Client: The target is the bacterial ribonuclease VapC: MGSLTLPAGGLVYLDANGLIYSVERVEPYRTLLEPMWQAAQDSDITLVSSPILIIEALVKPLRDGNAEIEMQYRELFRANAIRLLEASYPIFEDAARLRAEARLTTPDAIHAATALQVGCALFITNDTDFRRVEGLPIAILDDLADDGQF

The starting binder is a nanobody, numbered sequentially along its chain: QVQLQESGGGLVQAGDSLRLSCAASGRTSSIFVMGWFRQAPGKEREFVAGIKLKDGSTHYADFVKGRFTISRDNVKNTVYLQMNSLKPEDTAVYYCAAVRFPLISTSANFYDYWGQGTQVTVSS

Predicted starting complex, target first:
């Protein structure tokens, strides 16, 4: 199992799967993501995402009535452990273009548009569909879990 | 392979103070957060206080209301809970907890490592 290579500084974007793996303790991804959380705590990087992350994280705990997991997500957002970037009209316009051109789902298109607008140094995901987005500096967690190369 | 050992519990009178200690040993360099939970008979474990070891930032349960203070000594790998103005309802087994994640969670399920607990009894 490989390790996640982090930039020396700047913005690191995390999508919903990476957050879910960390909070809901899904291995091997939780362990793979530990260096990212450490770097963010040390202020070596700034961990960012889109507000749509709130929807993606809370839907299942709310549907399942899992108040414990719901509270864990709410505490994480309240503590600003991951900075949620402002959703803006230009981001939604860019997301529409990405959805049309790269055949992304709406949440994925919003994530990609947000990351491109802010100019993140790394985009951490487990969804290979993001490879279709030109200019996105992607790390795929499954690539690290499978063959140790990143 | 982190071991946590609590100490400092005991029997005290209402209004008294008590200081709990939790010493961590083993692979302590990867622990980001330590904290205290308590469990009264017939109740579930509840969060008391937590601290991030790197920067010392803290979070307290609402019932603490400034009576308890969590602190750390990174040289000794020890975390303390100073409990002032103790009340009979503070009677519980107090557990030290630790996790390799840099957020203080109020959920017991979030923590990977636990001590065996120390009894605090507050008589009226």
């Amino acid at each position: 199992m490989g390790s996640l290579t982090l930039p020396a500084g700047g913005l690191v974007y995390l999508d919903a799967n990476g957050l879910i793996y960390s909070v809901e303790r899904v291995e091997p991804y939780r362990t793979l993501l530990e260096p990212m959380w450490q770097a963010a705590q040390d202020s070596d990087i700034t961990l960012v995402s889109s507000p749509i992350l709130i929807i993606e994280a809370l839907v299942k705990p709310l549907r399942d009535g899992n108040a414990e997991i719901e509270m864990q997500y709410r505490e994480l957002f309240r503590a600003n452990a991951i900075r949620l970037l402002e959703a803006s009209y230009p981001i939604f316009e860019d997301a529409a273009r990405l959805r049309a051109e790269a055949r992304l789902t709406t949440p994925d298109a919003i994530h990609a548009a947000t990351a491109l607008q802010v100019g993140c140094a790394l985009f951490i995901t487990n969804d290979t569909d993001f490879r279709r987005v030109e200019g996105l500096p992607i790390a795929i967690l499954d690539d690290l879990a499978d063959d140790g190369q990143f | 392979q982190v071991q946590l050992q609590e100490s400092g519990g005991g029997l005290v009178q209402a209004g008294d103070s008590l200081r709990l200690s939790c010493a961590a040993s083993g692979r302590t360099s990867s622990i980001f957060v330590m904290g205290w939970f308590r469990q009264a008979p017939g109740k579930e474990r509840e969060f008391v206080a937590g601290i991030k070891l790197k920067d010392g930032s803290t979070h307290y349960a609402d019932f603490v209301k400034g009576r308890f203070t969590i602190s750390r000594d990174n040289v000794k790998n020890t975390v303390y809970l100073q409990m002032n103005s103790l009340k009979p309802e503070d009677t519980a087994v107090y557990y030290c907890a630790a996790v390799r994640f840099p957020l203080i969670s109020t959920s017991a399920n979030f923590y990977d490592y636990w001590g065996q607990g120390t009894q605090v009894t507050v008589s009226s």

Where is the site?

Consultant: It spans the target's helical residues Ser22, Val23, Arg30, Thr31, Glu34, Trp37, Gln38, Gln41, Asp42, Glu68, Ile69, Gln72, Glu75 and Leu76, plus Arg25, Glu27 and Ala81 in loops. All structures and outcomes here are computed, not measured.

Client: Each change goes into the binder's current lead, initially the starting sequence. What does p.Asp112Asn do in CDR3?

Consultant: The starting design has no reliable pose, so Asp112 has no assignable partners. The variant is inferior by the score. It too lacks a pose, leaving the reason open.

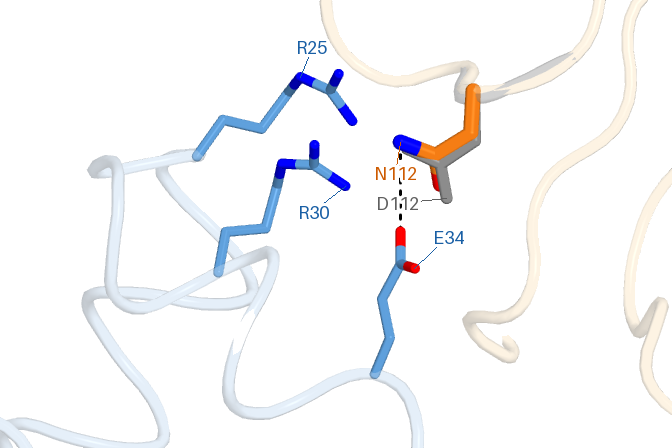
p.Asp112Asn near target Arg25, Arg30 and Glu34, with the old binder overlaid on the new pose (old side chain gray, new orange, target residues blue). Here and below, any dashes link polar atoms that lie close in one sampled model; some don't hold up in repeat predictions, and the text doesn't count them.

Client: And p.Leu103Phe, also in CDR3?

Consultant: Leu103's contacts are likewise unknown. The variant is predicted to bind worse and remains unplaced, so contacts offer no explanation.

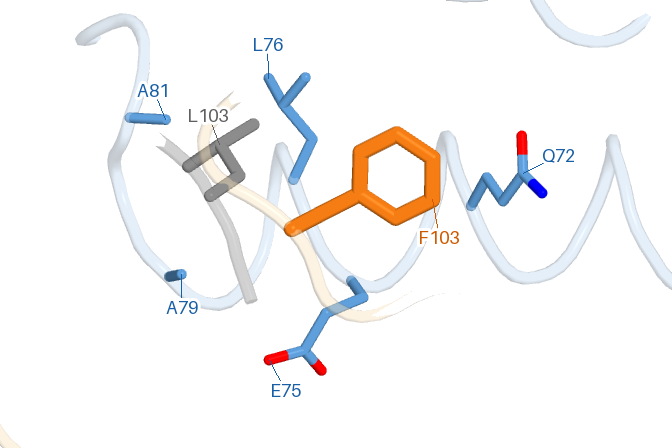
p.Leu103Phe near target Gln72, Glu75 and Leu76.

Client: What about p.Phe32Tyr in CDR1 with p.Ser107Pro and p.Asp112Trp in CDR3?

Consultant: None of the old residues has a known partner. Together the changes are predicted to be harmful. No trustworthy pose emerges, and none can be singled out.

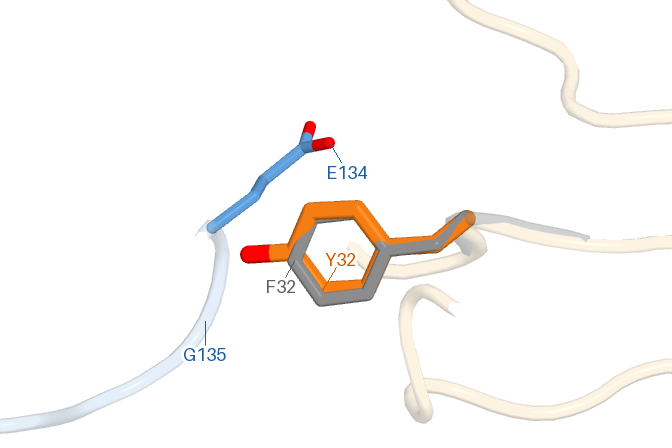
p.Phe32Tyr near target Glu134 and Gly135, with the old binder overlaid on the new pose.

Client: How does p.Phe110Leu fare in CDR3?

Consultant: Phe110 has no defined contacts either. This variant is far superior by the score and becomes the current lead. A credible pose appears, with Leu110 against the target's Arg25, Ile69 and Gln72 and a backbone hydrogen bond to Arg25. Leucine may fit where the larger ring cannot.

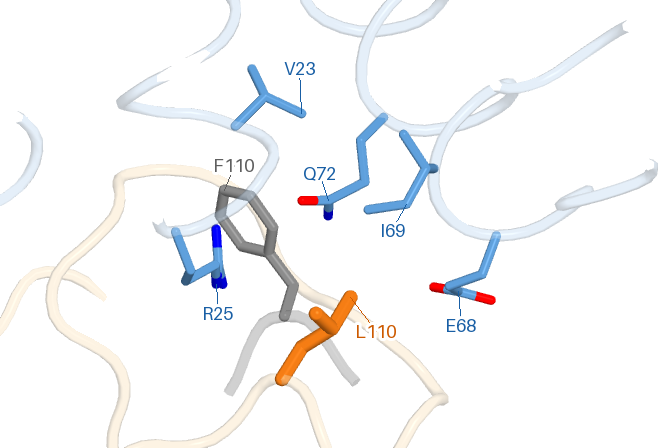
p.Phe110Leu among target Arg25, Ile69 and Gln72.

Client: What about p.Leu103Glu?

Consultant: Leu103 now rests against the target's Gln72, Glu75 and Leu76. Predicted binding is much worse. Glutamate still touches Glu75 and Leu76, but probably repels the like-charged Glu75. The binder's Arg100 also loses its contacts with target Glu27, Arg30 and Thr31.

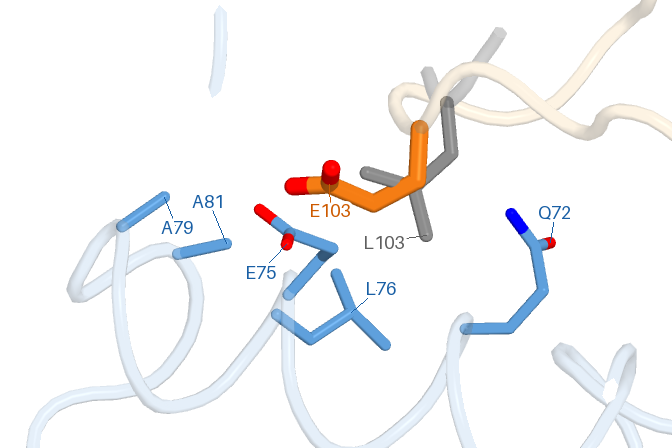
p.Leu103Glu beside target Glu75 and Leu76.

Client: And p.Val99Tyr in CDR3?

Consultant: Val99 only grazes the target's Arg25 and Arg30. The change is predicted to be helpful and is carried forward. Tyrosine hydrogen-bonds to target Gln72, while binder Asn109 gains hydrogen bonds to target Arg25 and Glu68, and binder Asp112 forms a salt bridge with Arg25. These plausibly outweigh contacts lost by binder Arg100, Leu103 and Leu110.

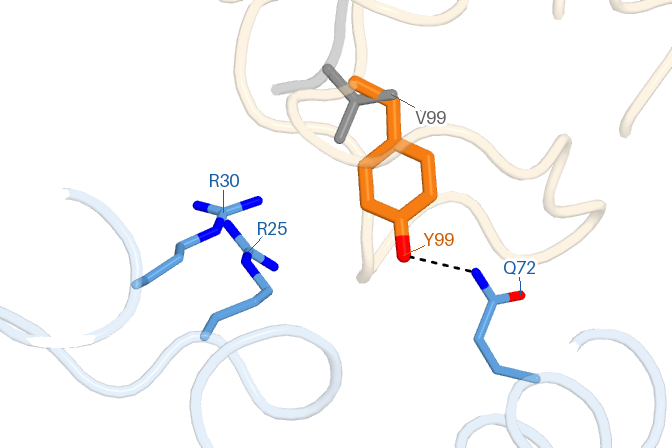
p.Val99Tyr with target Arg25, Arg30 and Gln72.

Client: What happens with p.Tyr99Gln?

Consultant: It replaces the ring that bonds to target Gln72, and the variant is inferior by the score. Glutamine merely brushes target Arg25, and binder Asn109 loses its backbone bond there. Binder Leu103 and Leu110 regain contacts, apparently too little to compensate.

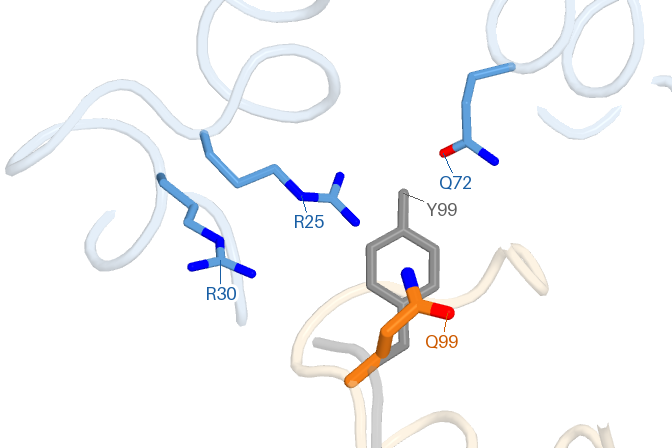
p.Tyr99Gln with target Arg25, Arg30 and Gln72.

Client: And p.Ser30Asp in CDR1?

Consultant: The binder's Ser30 lightly touches the target's Glu34. The change is predicted to be very harmful. The pose becomes uncertain, perhaps because two carboxylates would sit together.

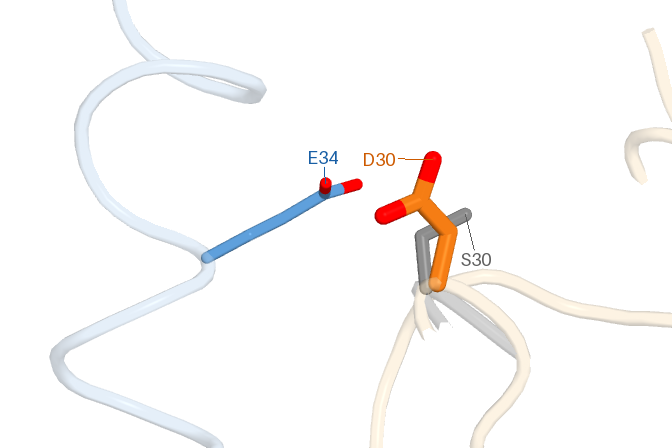
p.Ser30Asp near target Glu34, with the variant overlaid on the earlier pose.

Client: How about p.Tyr99Asn?

Consultant: Again tyrosine's bond to target Gln72 is at stake. The variant is predicted to bind worse. Asparagine bonds to target Arg30 instead, and binder Asn109 loses target Glu68. Despite some recovered contacts elsewhere, neither amide seems an adequate replacement for tyrosine.

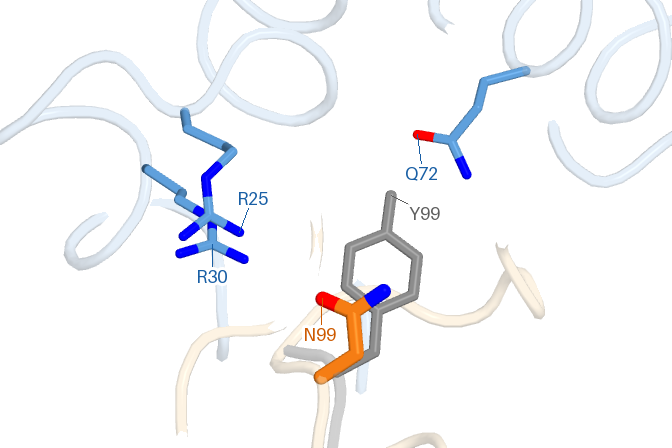
p.Tyr99Asn with target Arg25, Arg30 and Gln72.

Client: What does p.Phe32Asn do?

Consultant: Phe32 lies against the target's Trp37, Gln38 and Gln41. By the score, the variant is far inferior. It has no dependable pose, suggesting that a small polar group cannot replace the ring's broad packing surface.

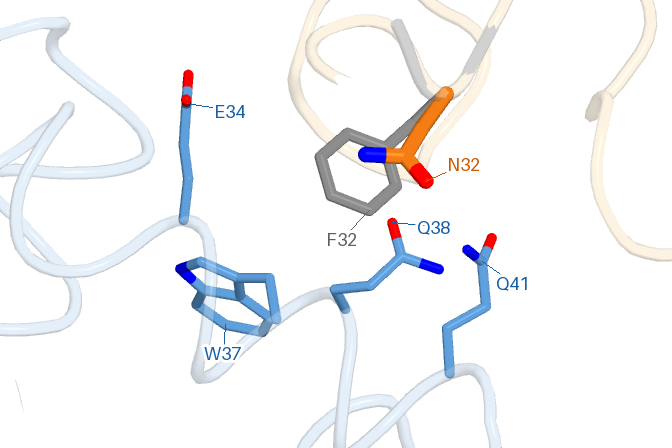
p.Phe32Asn near target Trp37, Gln38 and Gln41, with the variant overlaid on the earlier pose.

Client: What about p.Lys54His in CDR2 with p.Tyr99Ile and p.Ala108Pro in CDR3?

Consultant: Lys54 touches target Gln41 and forms a salt bridge with Asp42, Tyr99 bonds to target Gln72, and Ala108 has no lasting contact. The combination is predicted to bind better and becomes the current lead. His54 packs against Gln41 and hydrogen-bonds to its backbone, Ile99 skims target Arg25, and Pro108 has no steady partner. Binder Arg100, Leu103 and Leu110 recover contacts, while Asn109 and Asp112 lose those gained with tyrosine. Histidine's bond or proline's stiffening of the loop could help, but their effects are not separated.

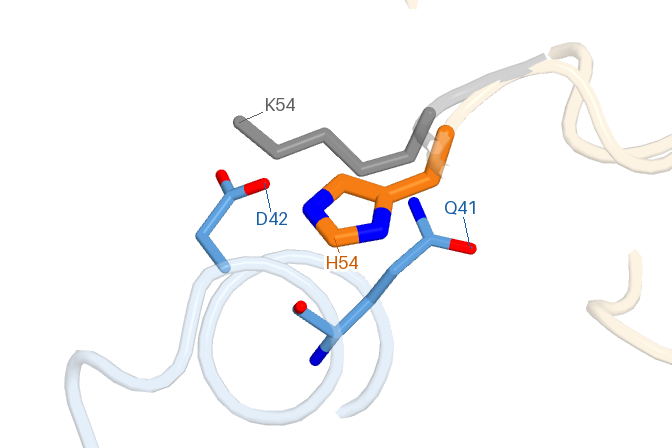
p.Lys54His beside target Gln41 and Asp42.

Client: And p.Ile99Leu, p.Ser105Thr and p.Asp112Glu, all in CDR3?

Consultant: Ile99 skims target Arg25, Ser105 grazes Gln72, and Asp112 forms a salt bridge with Arg30. The set is predicted to be strongly harmful. Leu99 and Thr105 remain marginal, and Glu112 pairs with both arginines, though binder Leu103 loses Gln72. These contacts hardly explain the drop, but an extra salt bridge evidently guarantees nothing.

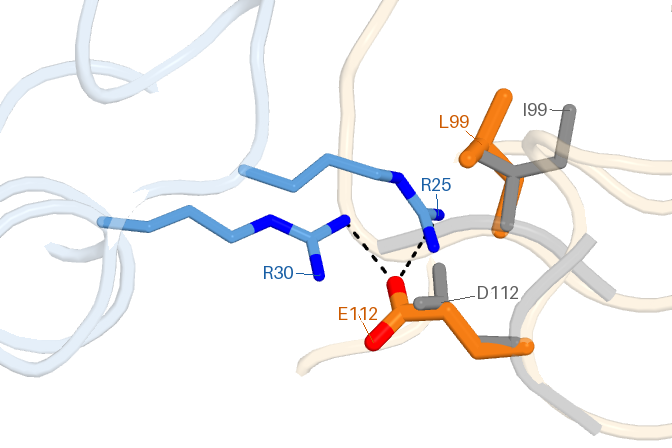
p.Asp112Glu and p.Ile99Leu near target Arg25 and Arg30.

Client: What about p.Ile104Thr in CDR3?

Consultant: Ile104 has only a glancing contact with target Gln72. The variant is predicted to bind much worse. Threonine touches Gln72 just as lightly, and binder Arg100 stops packing against target Arg30. That explains little, although isoleucine might support the loop's shape.

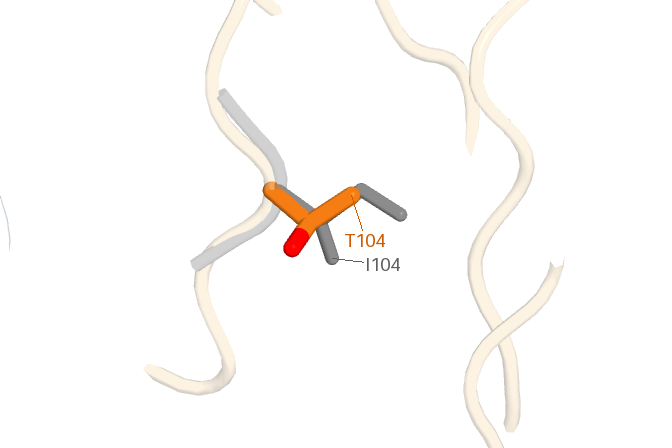
p.Ile104Thr, with no target residue near enough to draw.

Client: And p.Phe101Thr in CDR3?

Consultant: Phe101 nestles against the target's Ser22, Val23, Trp37 and Leu76. This variant is far inferior by the score. No convincing pose remains, probably because threonine is too small and polar to cover that largely hydrophobic patch.

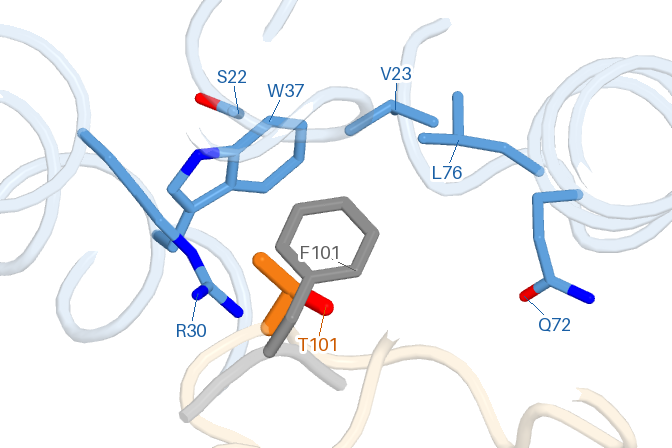
p.Phe101Thr near target Ser22, Val23, Trp37 and Leu76.

Client: What does p.Asp112Trp do alone?

Consultant: Asp112 pairs with target Arg30. Replacing it is predicted to be very harmful. The binder can no longer be placed reliably, and lost charge, added bulk or both could be responsible.

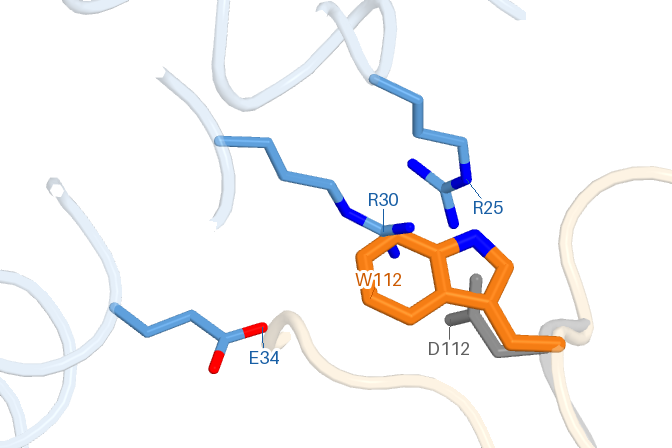
p.Asp112Trp near target Arg25, Arg30 and Glu34, with the variant overlaid on the earlier pose.

Client: How about p.Pro102Ile in CDR3?

Consultant: Pro102 just reaches the target's Trp37 and Gln41. The variant is superior by the score and takes over as the current lead. Isoleucine packs against both and against target Leu76, likely burying more of the hydrophobic patch that binder Phe101 occupies.

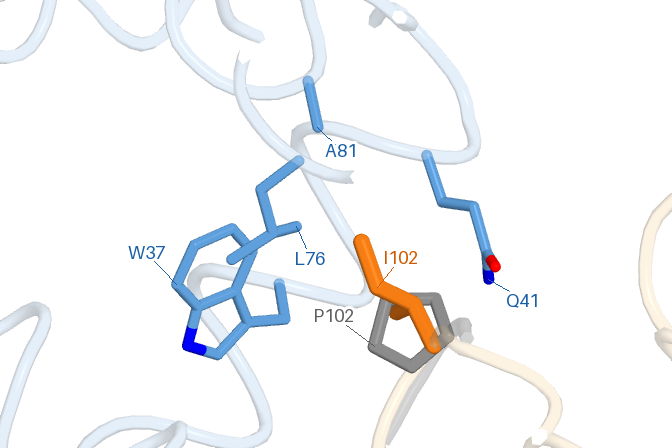
p.Pro102Ile against target Trp37, Gln41 and Leu76.

Client: And p.Phe101Ile, p.Leu103Trp and p.Ser107Ala together?

Consultant: Phe101 covers target Ser22, Val23, Trp37 and Leu76, Leu103 meets Gln72, Glu75 and Leu76, and Ser107 touches Glu68. Predicted binding is far worse. The pose is no longer reliable. Losing the ring at 101 would fit the threonine result, but any of the changes may contribute.

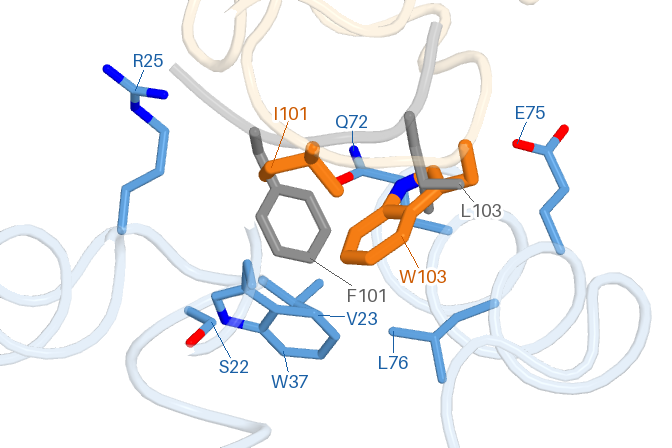
p.Leu103Trp and p.Phe101Ile near target Val23, Trp37, Glu75 and Leu76.

Client: Which design is best overall?

Consultant: The one carrying p.Lys54His, p.Val99Ile, p.Pro102Ile, p.Ala108Pro and p.Phe110Leu. It is predicted to bind far better than the start, with a confidently modelled interface.

Its sequence is: QVQLQESGGGLVQAGDSLRLSCAASGRTSSIFVMGWFRQAPGKEREFVAGIKLHDGSTHYADFVKGRFTISRDNVKNTVYLQMNSLKPEDTAVYYCAAIRFILISTSPNLYDYWGQGTQVTVSS

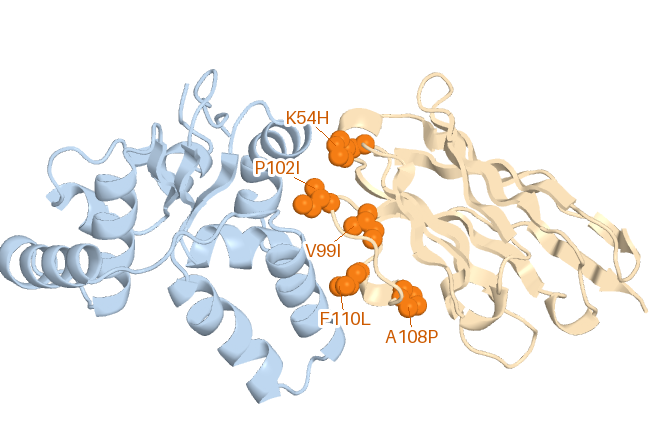
The final complex, with the target pale blue, the binder pale orange and side chains differing from the start as orange spheres.

Client: So what does this target want from a binder?

Consultant: The predictions favor hydrophobic packing around the target's Trp37 and Leu76, supplied by aromatic Phe32 and Phe101 and aliphatic Ile102 and Leu103. They also favor leucine over phenylalanine at binder position 110, beside target Arg25, and keeping Ile104 despite its slight contact.

Polar contacts surround this core. Binder Arg100 pairs with target Glu27 and Glu34 and bonds to Thr31, while binder Asp112 pairs with target Arg30. Binder His54 bonds to the backbone of target Gln41, and binder Ser105 to target Glu68. Arg100 is never varied, and His54 and Ser105 are never tested alone, so their importance is less certain.

The predictions argue against acids at binder positions 30 and 103, which face target glutamates, and against small polar residues at 32, 101 and 104. They also disfavor amides in place of tyrosine at 99, and tryptophan at 112.